Designing a minibinder against IMP3

The starting design is a 68-residue minibinder that lays two helices against U3 small nucleolar ribonucleoprotein protein IMP3, from Ecdysozoa. All structures and binding outcomes here are computed estimates, and none has been measured.

Target: MVRKLKFHEKKLLKKVDFIAWEADNNLHEIKIMKKYHLKKREEYTLYNKISREIREVARKIKTLDQNDPFRTECSSKLLEKCYILGLIPTKWDLALVDKITASSFCRRRLPVMMVKTKMAENIKAATEFIEQGHVRIGPDLVKDPAFLVSRYLEDFITWVDTSAIRKHVLNYNDEVSLVFLLIVAKFR

Starting design: GPSGPHPDETPEEKAARIARELEIAEEMYRLFLKIDAAAGDSRANRLAVKRLKEVYEELLALIARLAQ

Here is the predicted structure of the unmutated complex.
């Protein structure tokens, strides 16, 4: 049997809907933080804020006259910036910016990129290698797991010392060729 | 005679457009600074920050050219 809700009960149900909405957002945040091993809630909040600001700038660009050369140039600069960081897959469609989320930034974090390129088995191991000072990007030693790897830097993630860590990885596979070891030694 | 991309623009409409374009250029500059700061410190990222100022100056120059 269903009775009619009183006014204060309807008001309470609206409060419950708001609380459930906040709980759903917190669960998503926690899920993302666990998935990508974010150490601070502030990292997630920053990425989420920047993603929203990117979309807001894109929205403002879209209010400009389609024939305005400034609109074309601004669109190009925004798309190029997002593309170089790897937030969008191509740089030709402003609509792609609407899909940028905090997860887009998390996927560009150094430990995640190391797992993607098979330099580490998992994000925890990659994070430890980075913090211990075993990883460099080009000439720079990077100890910050929050470092975001641009498309230009993807190929320059290397081990600081090719001796102990690289030998361990190579021996694990049992398929390491003598040619690989000689090539690695030449780059030291 | 009227030429360029805004041929029927009144002086008031032109002033509003220029103000809007300046606002967007400044917001994009500030946004790009935040993106580069979030990306972390490296030689490559410091070079990107230098490039960012050039981008902002290019946009301002374009706004000025379109205002003539």
């Amino acid at each position: 049997m269903v009775r009619k809700l009183k006014f204060h009960e309807k008001k309470l149900l609206k409060k419950v809907d708001f609380i459930a909405w906040e709980a759903d957002n917190n669960l998503h945040e926690i899920k993302i933080m666990k998935k990508y091993h974010l150490k601070k809630r502030e990292e997630y909040t920053l990425y989420n804020k920047i993603s929203r600001e990117i979309r807001e700038v894109a929205r403002k660009i879209k209010t400009l006259d389609q024939n305005d050369p400034f609109r074309t140039e601004c669109s190009s600069k925004l798309l190029e910036k997002c593309y170089i960081l790897g937030l969008i897959p191509t740089k030709w469609d402003l609509a792609l910016v609407d899909k940028i989320t905090a997860s887009s930034f998390c996927r560009r974090r150094l430990p995640v990129m190391m797992v993607k390129t098979k330099m580490a088995e998992n994000i925890k191991a990659a994070t430890e290698f980075i913090e211990q000072g075993h990883v460099r990007i080009g000439p720079d030693l990077v100890k910050d797991p929050a470092f975001l790897v641009s498309r230009y830097l993807e190929d320059f993630i290397t081990w600081v010392d090719t001796s102990a860590i690289r030998k361990h990885v190579l021996n694990y596979n049992d398929e390491v060729s003598l040619v690989f070891l000689l090539i690695v030694a030449k780059f030291r | 005679g009227p030429s360029g991309p805004h041929p029927d623009e009144t002086p008031e409409e032109k002033a509003a457009r220029i103000a809007r374009e300046l606002e967007i250029a400044e917001e994009m500059y500030r946004l790009f600074l935040k993106i580069d700061a979030a990306a972390g410190d490296s030689r490559a990222n410091r070079l990107a920050v230098k490039r960012l100022k050039e981008v902002y100056e290019e946009l301002l120059a374009l706004i000025a050219r379109l205002a003539q």

The binder's first helix sets Ile24, Met28, Leu31, Phe32 and Ile35 along a largely hydrophobic target surface that includes Ile54, Val57, Phe70 and Leu78. Its second helix gathers Leu59, Leu62, Ile63 and Leu66 around target Phe70, and the turn between the helices lies by target Phe147 and Leu148. Binder carboxylates pair with target Lys60, Lys77 and Lys81. Each design below makes replacements in the parent, the best binder so far, and is compared with it.

Is His6Gln+Arg20Lys an improvement over the parent for binding the target?

Prediction: No, it is on par. In the binder's opening loop, His6 rests against target Asp68, whereas Gln6 only grazes target Asp65. On the first helix, Lys20 keeps arginine's contact with target Leu64 and adds a hydrogen bond to target Thr63. These small shifts at the edge bring no net gain, and the parent stays.

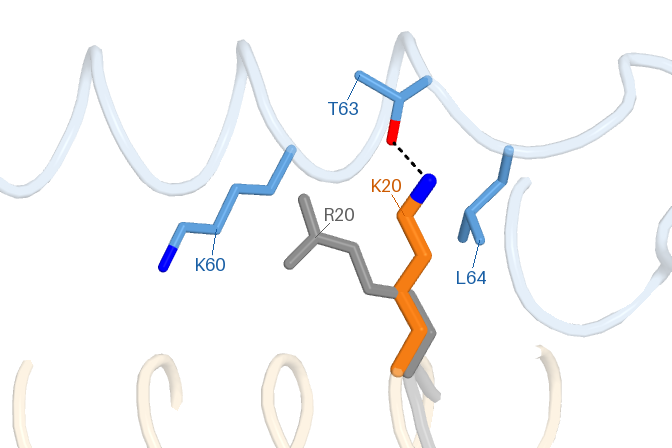
Arg20Lys beside target Lys60, Thr63 and Leu64, with the old side chain gray, the new one orange and target residues blue. Only one of the repeated predictions is pictured each time, with dashes for its possible hydrogen bonds; the text counts only contacts that most of the models share.

How would Ile24Val change the binder's engagement with the target?

Prediction: It leaves engagement about unchanged. Ile24 touches target Lys60, Ile61, Leu64 and Phe70, while valine, a carbon shorter, retains only Phe70. The contacts do not explain why this costs so little. The parent keeps isoleucine.

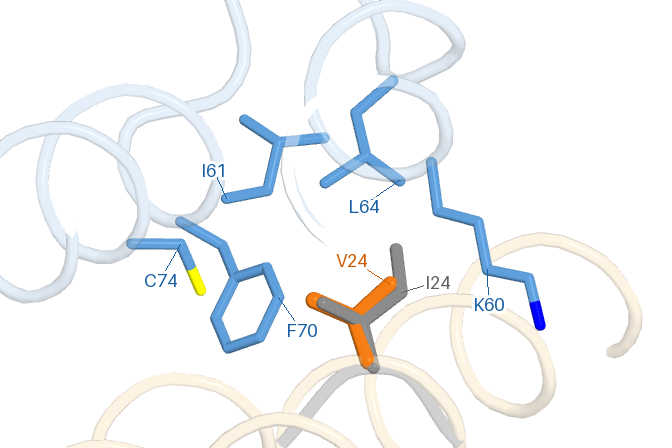
Ile24Val with target Lys60, Ile61, Leu64, Phe70 and Cys74.

Does Glu21Lys+Glu27Leu sacrifice binding strength?

Prediction: No, strength is preserved. Lys21 turns a like-charge encounter with target Asp68 into a salt bridge and still touches target Phe70. Leu27 stays against target Lys60 but cannot form glutamate's salt bridge, and the binder's opening loop loses contacts. Gains and losses may offset each other, and neither replacement is kept.

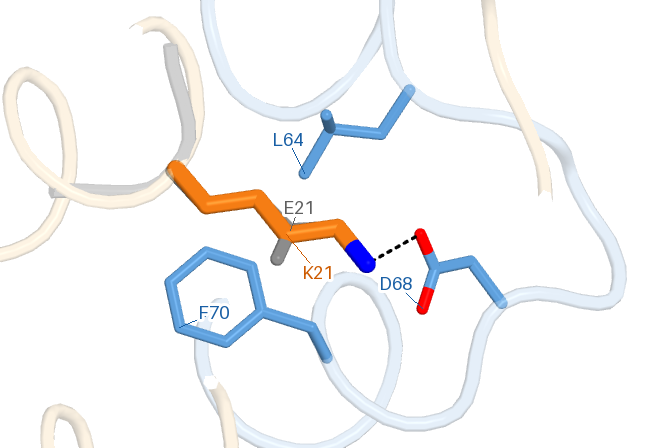
Glu21Lys with target Leu64, Asp68 and Phe70.

Which word fits the binding of Glu21Tyr+Ala44Glu, stronger or weaker?

Prediction: Stronger. Tyr21 removes the negative charge beside target Asp68 and hydrogen-bonds to it instead, while its ring lies against target Leu64 and Phe70. Tyrosine plausibly suits this mix of polar and greasy neighbors. At the start of the second helix, Glu44 keeps alanine's contact with target Leu153, reaches target Phe187 and hydrogen-bonds to target Ser150. Either replacement could be responsible, and both enter the new parent.

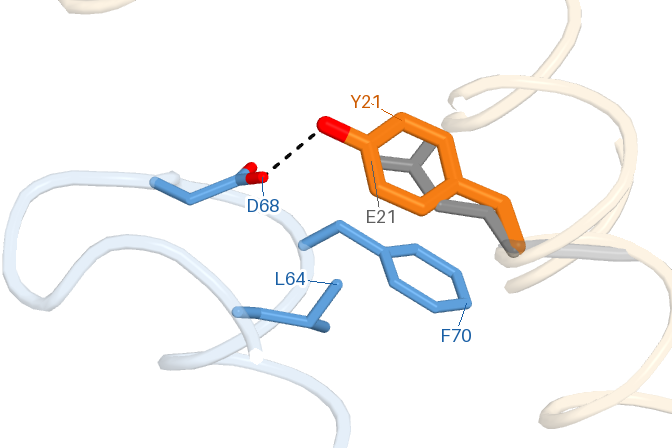
Glu21Tyr with target Leu64, Asp68 and Phe70.

Does binding rise after Glu27Leu alone?

Prediction: No, it stays flat. Leucine again keeps the contact with target Lys60 while giving up the salt bridge. That ion pair seems dispensable, perhaps because binder Glu23 also pairs with this lysine. Glu27 remains.

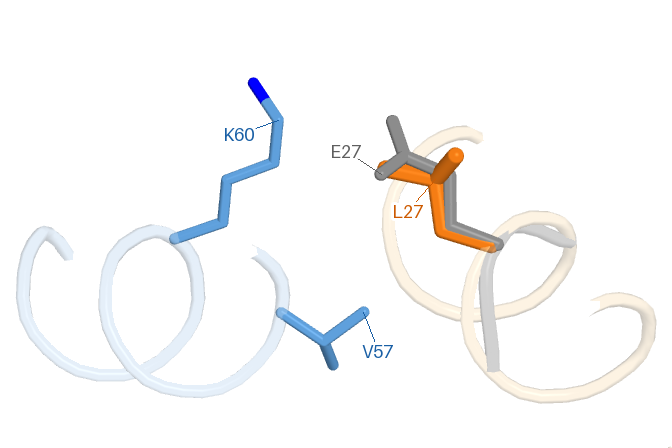
Glu27Leu with target Val57 and Lys60.

If we introduce Asp36Ala+Asp41Asn, should we expect the binder to improve?

Prediction: No, expect no meaningful change. Ala36, late in the first helix, loses the salt bridge to target Lys81 and makes no lasting contact. In the turn, Asn41 only brushes target Phe147, as aspartate does. The lost bridge appears to cost little here, and the parent stands.

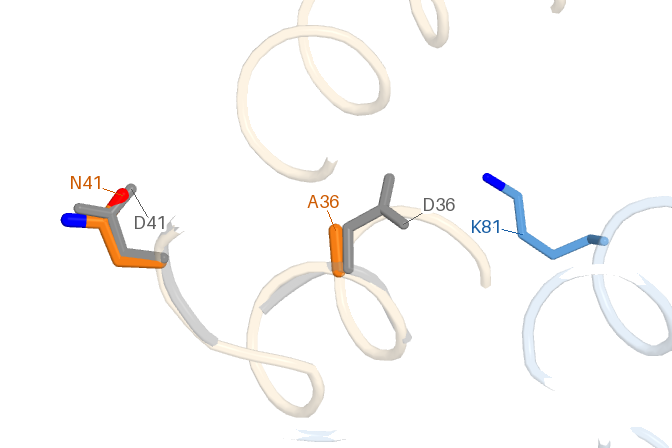
Asp36Ala+Asp41Asn with target Lys81.

Does Gly40Phe improve on the parent for binding the target?

Prediction: No, it is a step backward. Phe40 settles against target Phe147, which glycine hardly reaches, but its neighbors pay. Binder Ser42 leaves Phe147, Arg43 loses its backbone hydrogen bond with target Asp140, and Glu44 trades its bond to target Ser150 for a position near the like-charged Asp140. The turn probably relies on glycine's small size or backbone freedom, so Gly40 stays.

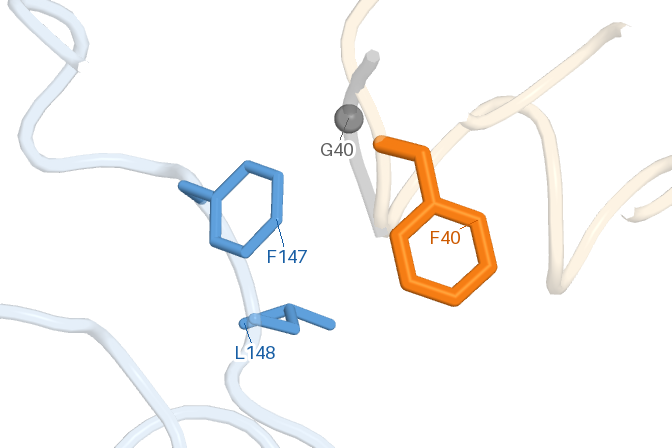
Gly40Phe with target Phe147 and Leu148.

What would Glu27Tyr do to engagement with the target?

Prediction: Engagement stays about the same. The ring lies against target Lys60 without the salt bridge, and binder Arg20 gains hydrogen bonding to target Thr63. Glutamate, leucine and tyrosine all fare alike, suggesting that position 27 needs no particular charge. The parent is retained.

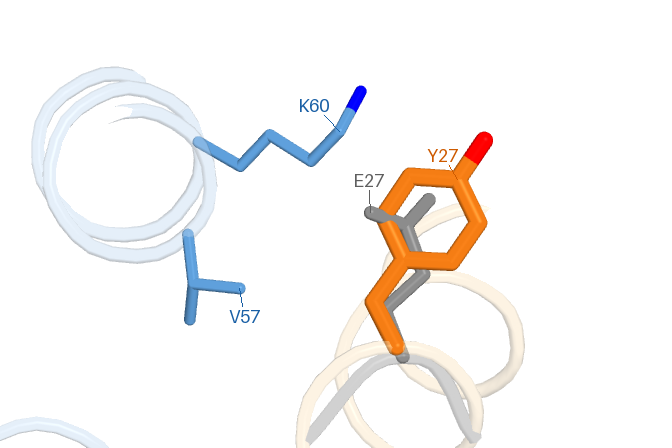
Glu27Tyr with target Val57 and Lys60.

Does Tyr21Arg+Leu62Ala give up binding strength?

Prediction: Yes, a great deal. Arg21 forms a salt bridge with target Asp68 and keeps touching target Phe70, but loses tyrosine's contact with target Leu64. On the second helix, Leu62 lies against target Phe70 and Glu73, whereas alanine scarcely reaches Phe70. Thinner hydrophobic cover around that ring is a likely cause, though this design cannot separate the replacements. Both are discarded.

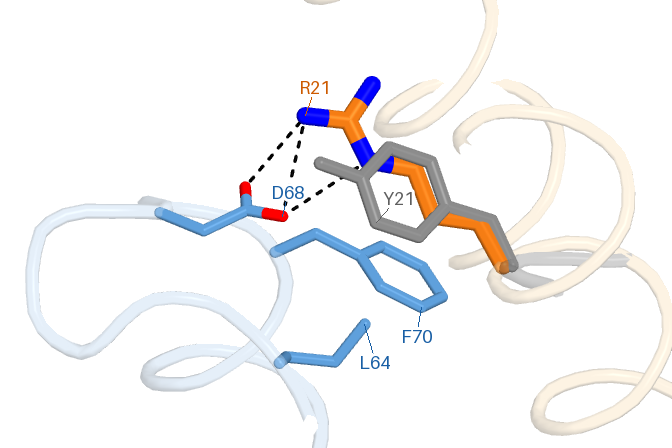
Tyr21Arg with target Leu64, Asp68 and Phe70.

Is binding stronger or weaker with Phe32Gln?

Prediction: Neither; about equal. Phe32, on the first helix, spans target Lys77, Leu78 and Lys81, while glutamine holds only Lys81. Small gains elsewhere, including binder Leu59 meeting target Cys74, may compensate. Phe32 is kept.

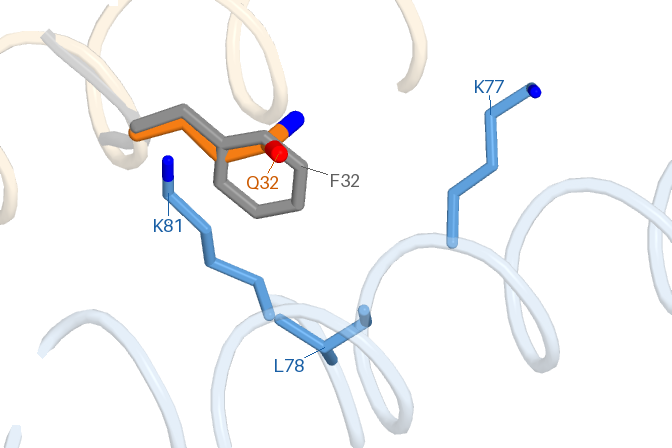
Phe32Gln with target Lys77, Leu78 and Lys81.

Does binding go up after His6Lys+Leu31Met?

Prediction: No, it stays level. Lys6 gives up histidine's contact with target Asp68 and finds no stable partner. Met31 covers target Glu53, Ile54 and Val57 just as leucine does, as befits a hydrophobic side chain of similar size. Neither is carried forward.

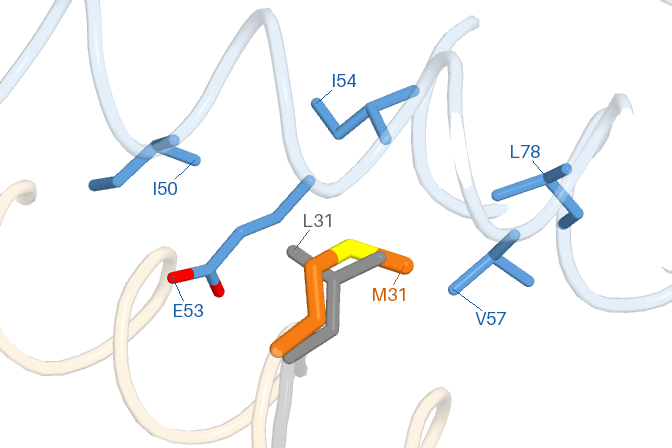
Leu31Met with target Ile50, Glu53, Ile54, Val57 and Leu78.

Should we expect the binder to improve if we introduce Leu52Asp?

Prediction: Yes, improvement is expected. Leu52, on the second helix, has no lasting contact with the target, while aspartate forms a salt bridge with target Lys81. That lysine now has a carboxylate partner from each binder helix. Turning an idle side chain into an ion pair probably explains the gain, although a few other contacts also shift. This design becomes the parent.

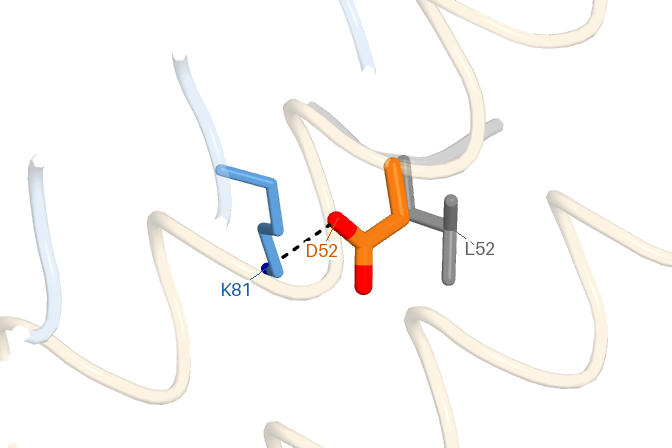
Leu52Asp with target Lys81.

Is Asp36Tyr an improvement over the parent for binding the target?

Prediction: No, the two are on par. Tyrosine exchanges the salt bridge to target Lys81 for a hydrogen bond and lies against both Lys81 and target Leu85. With binder Asp52 available to supply the charge, this may be an even trade. Asp36 stays.

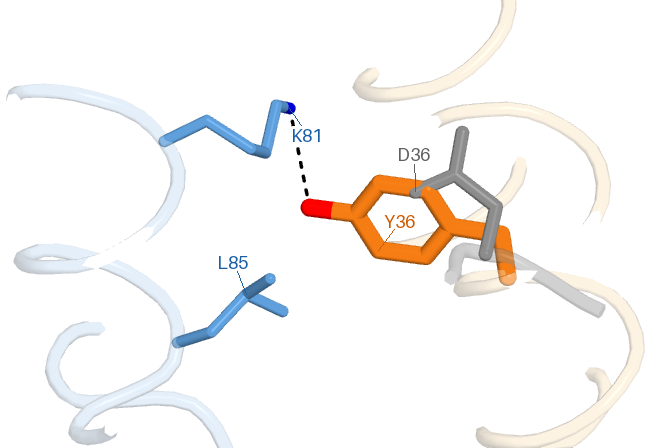
Asp36Tyr with target Lys81 and Leu85.

How would Ala38Leu+Arg43Asn affect engagement with the target?

Prediction: It leaves engagement essentially unchanged. Near the end of the first helix, Ala38 only skims a hydrophobic patch, whereas leucine reaches target Leu46, Tyr47, Ile50, Phe105 and Leu148. Asn43, however, loses arginine's backbone hydrogen bond with target Asp140, and binder Ala39 loses its snug contact with Leu148. The effects may cancel, and neither replacement is adopted.

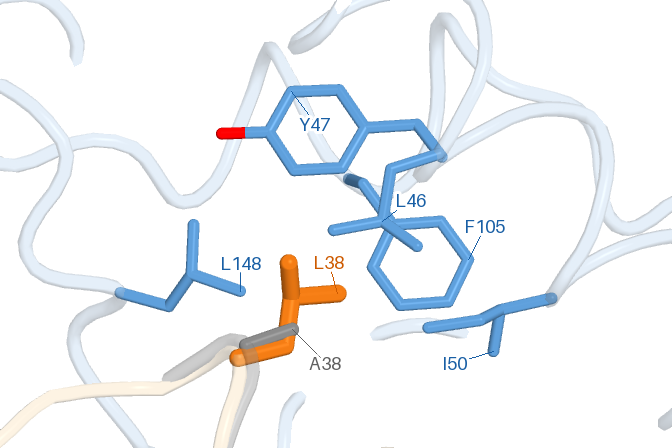
Ala38Leu with target Leu46, Tyr47, Ile50, Phe105 and Leu148.

Does Lys34Glu sacrifice binding strength?

Prediction: No, strength holds. On the first helix, Lys34 pairs with target Glu53 but sits near the like-charged target Lys49. Glutamate reverses this, pairing with Lys49 and sitting near Glu53. Either charge apparently meets both attraction and repulsion, and the parent keeps lysine.

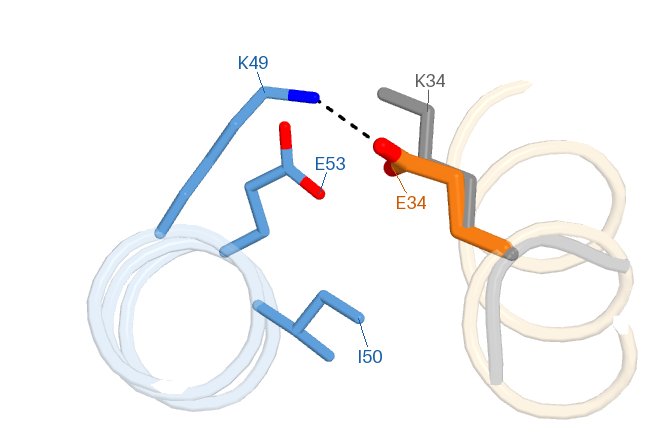
Lys34Glu with target Lys49, Ile50 and Glu53.

Stronger or weaker: which describes binding with Tyr21Arg+Ala38Val?

Prediction: Neither; about equal. Arg21 again forms a salt bridge with target Asp68 and loses target Leu64, while Val38 makes firmer contact than alanine with target Leu46, Tyr47 and Ile50. Arginine is tolerated here, which points to Leu62Ala as the likelier cause of the earlier large drop. That remains an inference, since the parent differs and valine could mask a loss. Neither replacement is kept.

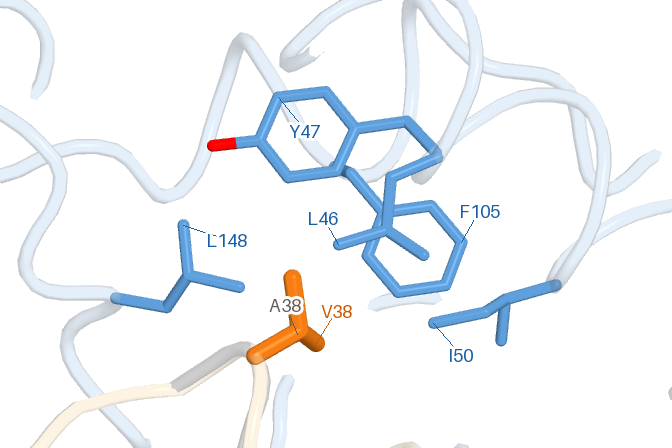
Ala38Val with target Leu46, Tyr47, Ile50, Phe105 and Leu148.

The best design overall carries Glu21Tyr+Ala44Glu+Leu52Asp. It is predicted to bind far better than the starting design, and its interface is modelled with confidence.

Final design: GPSGPHPDETPEEKAARIARYLEIAEEMYRLFLKIDAAAGDSRENRLAVKRDKEVYEELLALIARLAQ

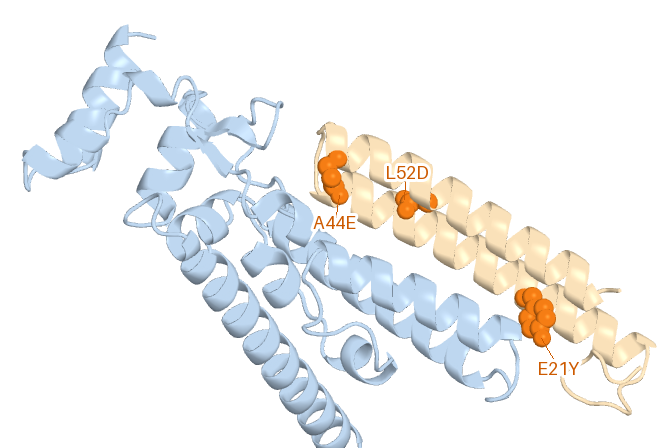
The final complex, with the target pale blue, the binder pale orange and side chains that differ from the start shown as orange spheres.

For this target, the predictions favor a hydrophobic face bordered by well-placed polar groups. Binder positions 24, 28, 31 and 35 supply nonpolar side chains along the first helix, and Leu59, Leu62 and Ile63 cover target Phe70, with Leu62 probably needing its bulk. They favor aspartate at binder position 52, facing target Lys81. They also favor Tyr21, which meets target Leu64, Asp68 and Phe70, together with Glu44 beside target Leu153, though their separate contributions are unknown.

Binder positions 27, 32, 34 and 36 accept quite different side chains in the models, and larger hydrophobic residues at 38 add contact without a demonstrated gain. The predictions argue against crowding the turn with phenylalanine at Gly40, and against thinning the cover over target Phe70, particularly by shortening Leu62 while also replacing Tyr21.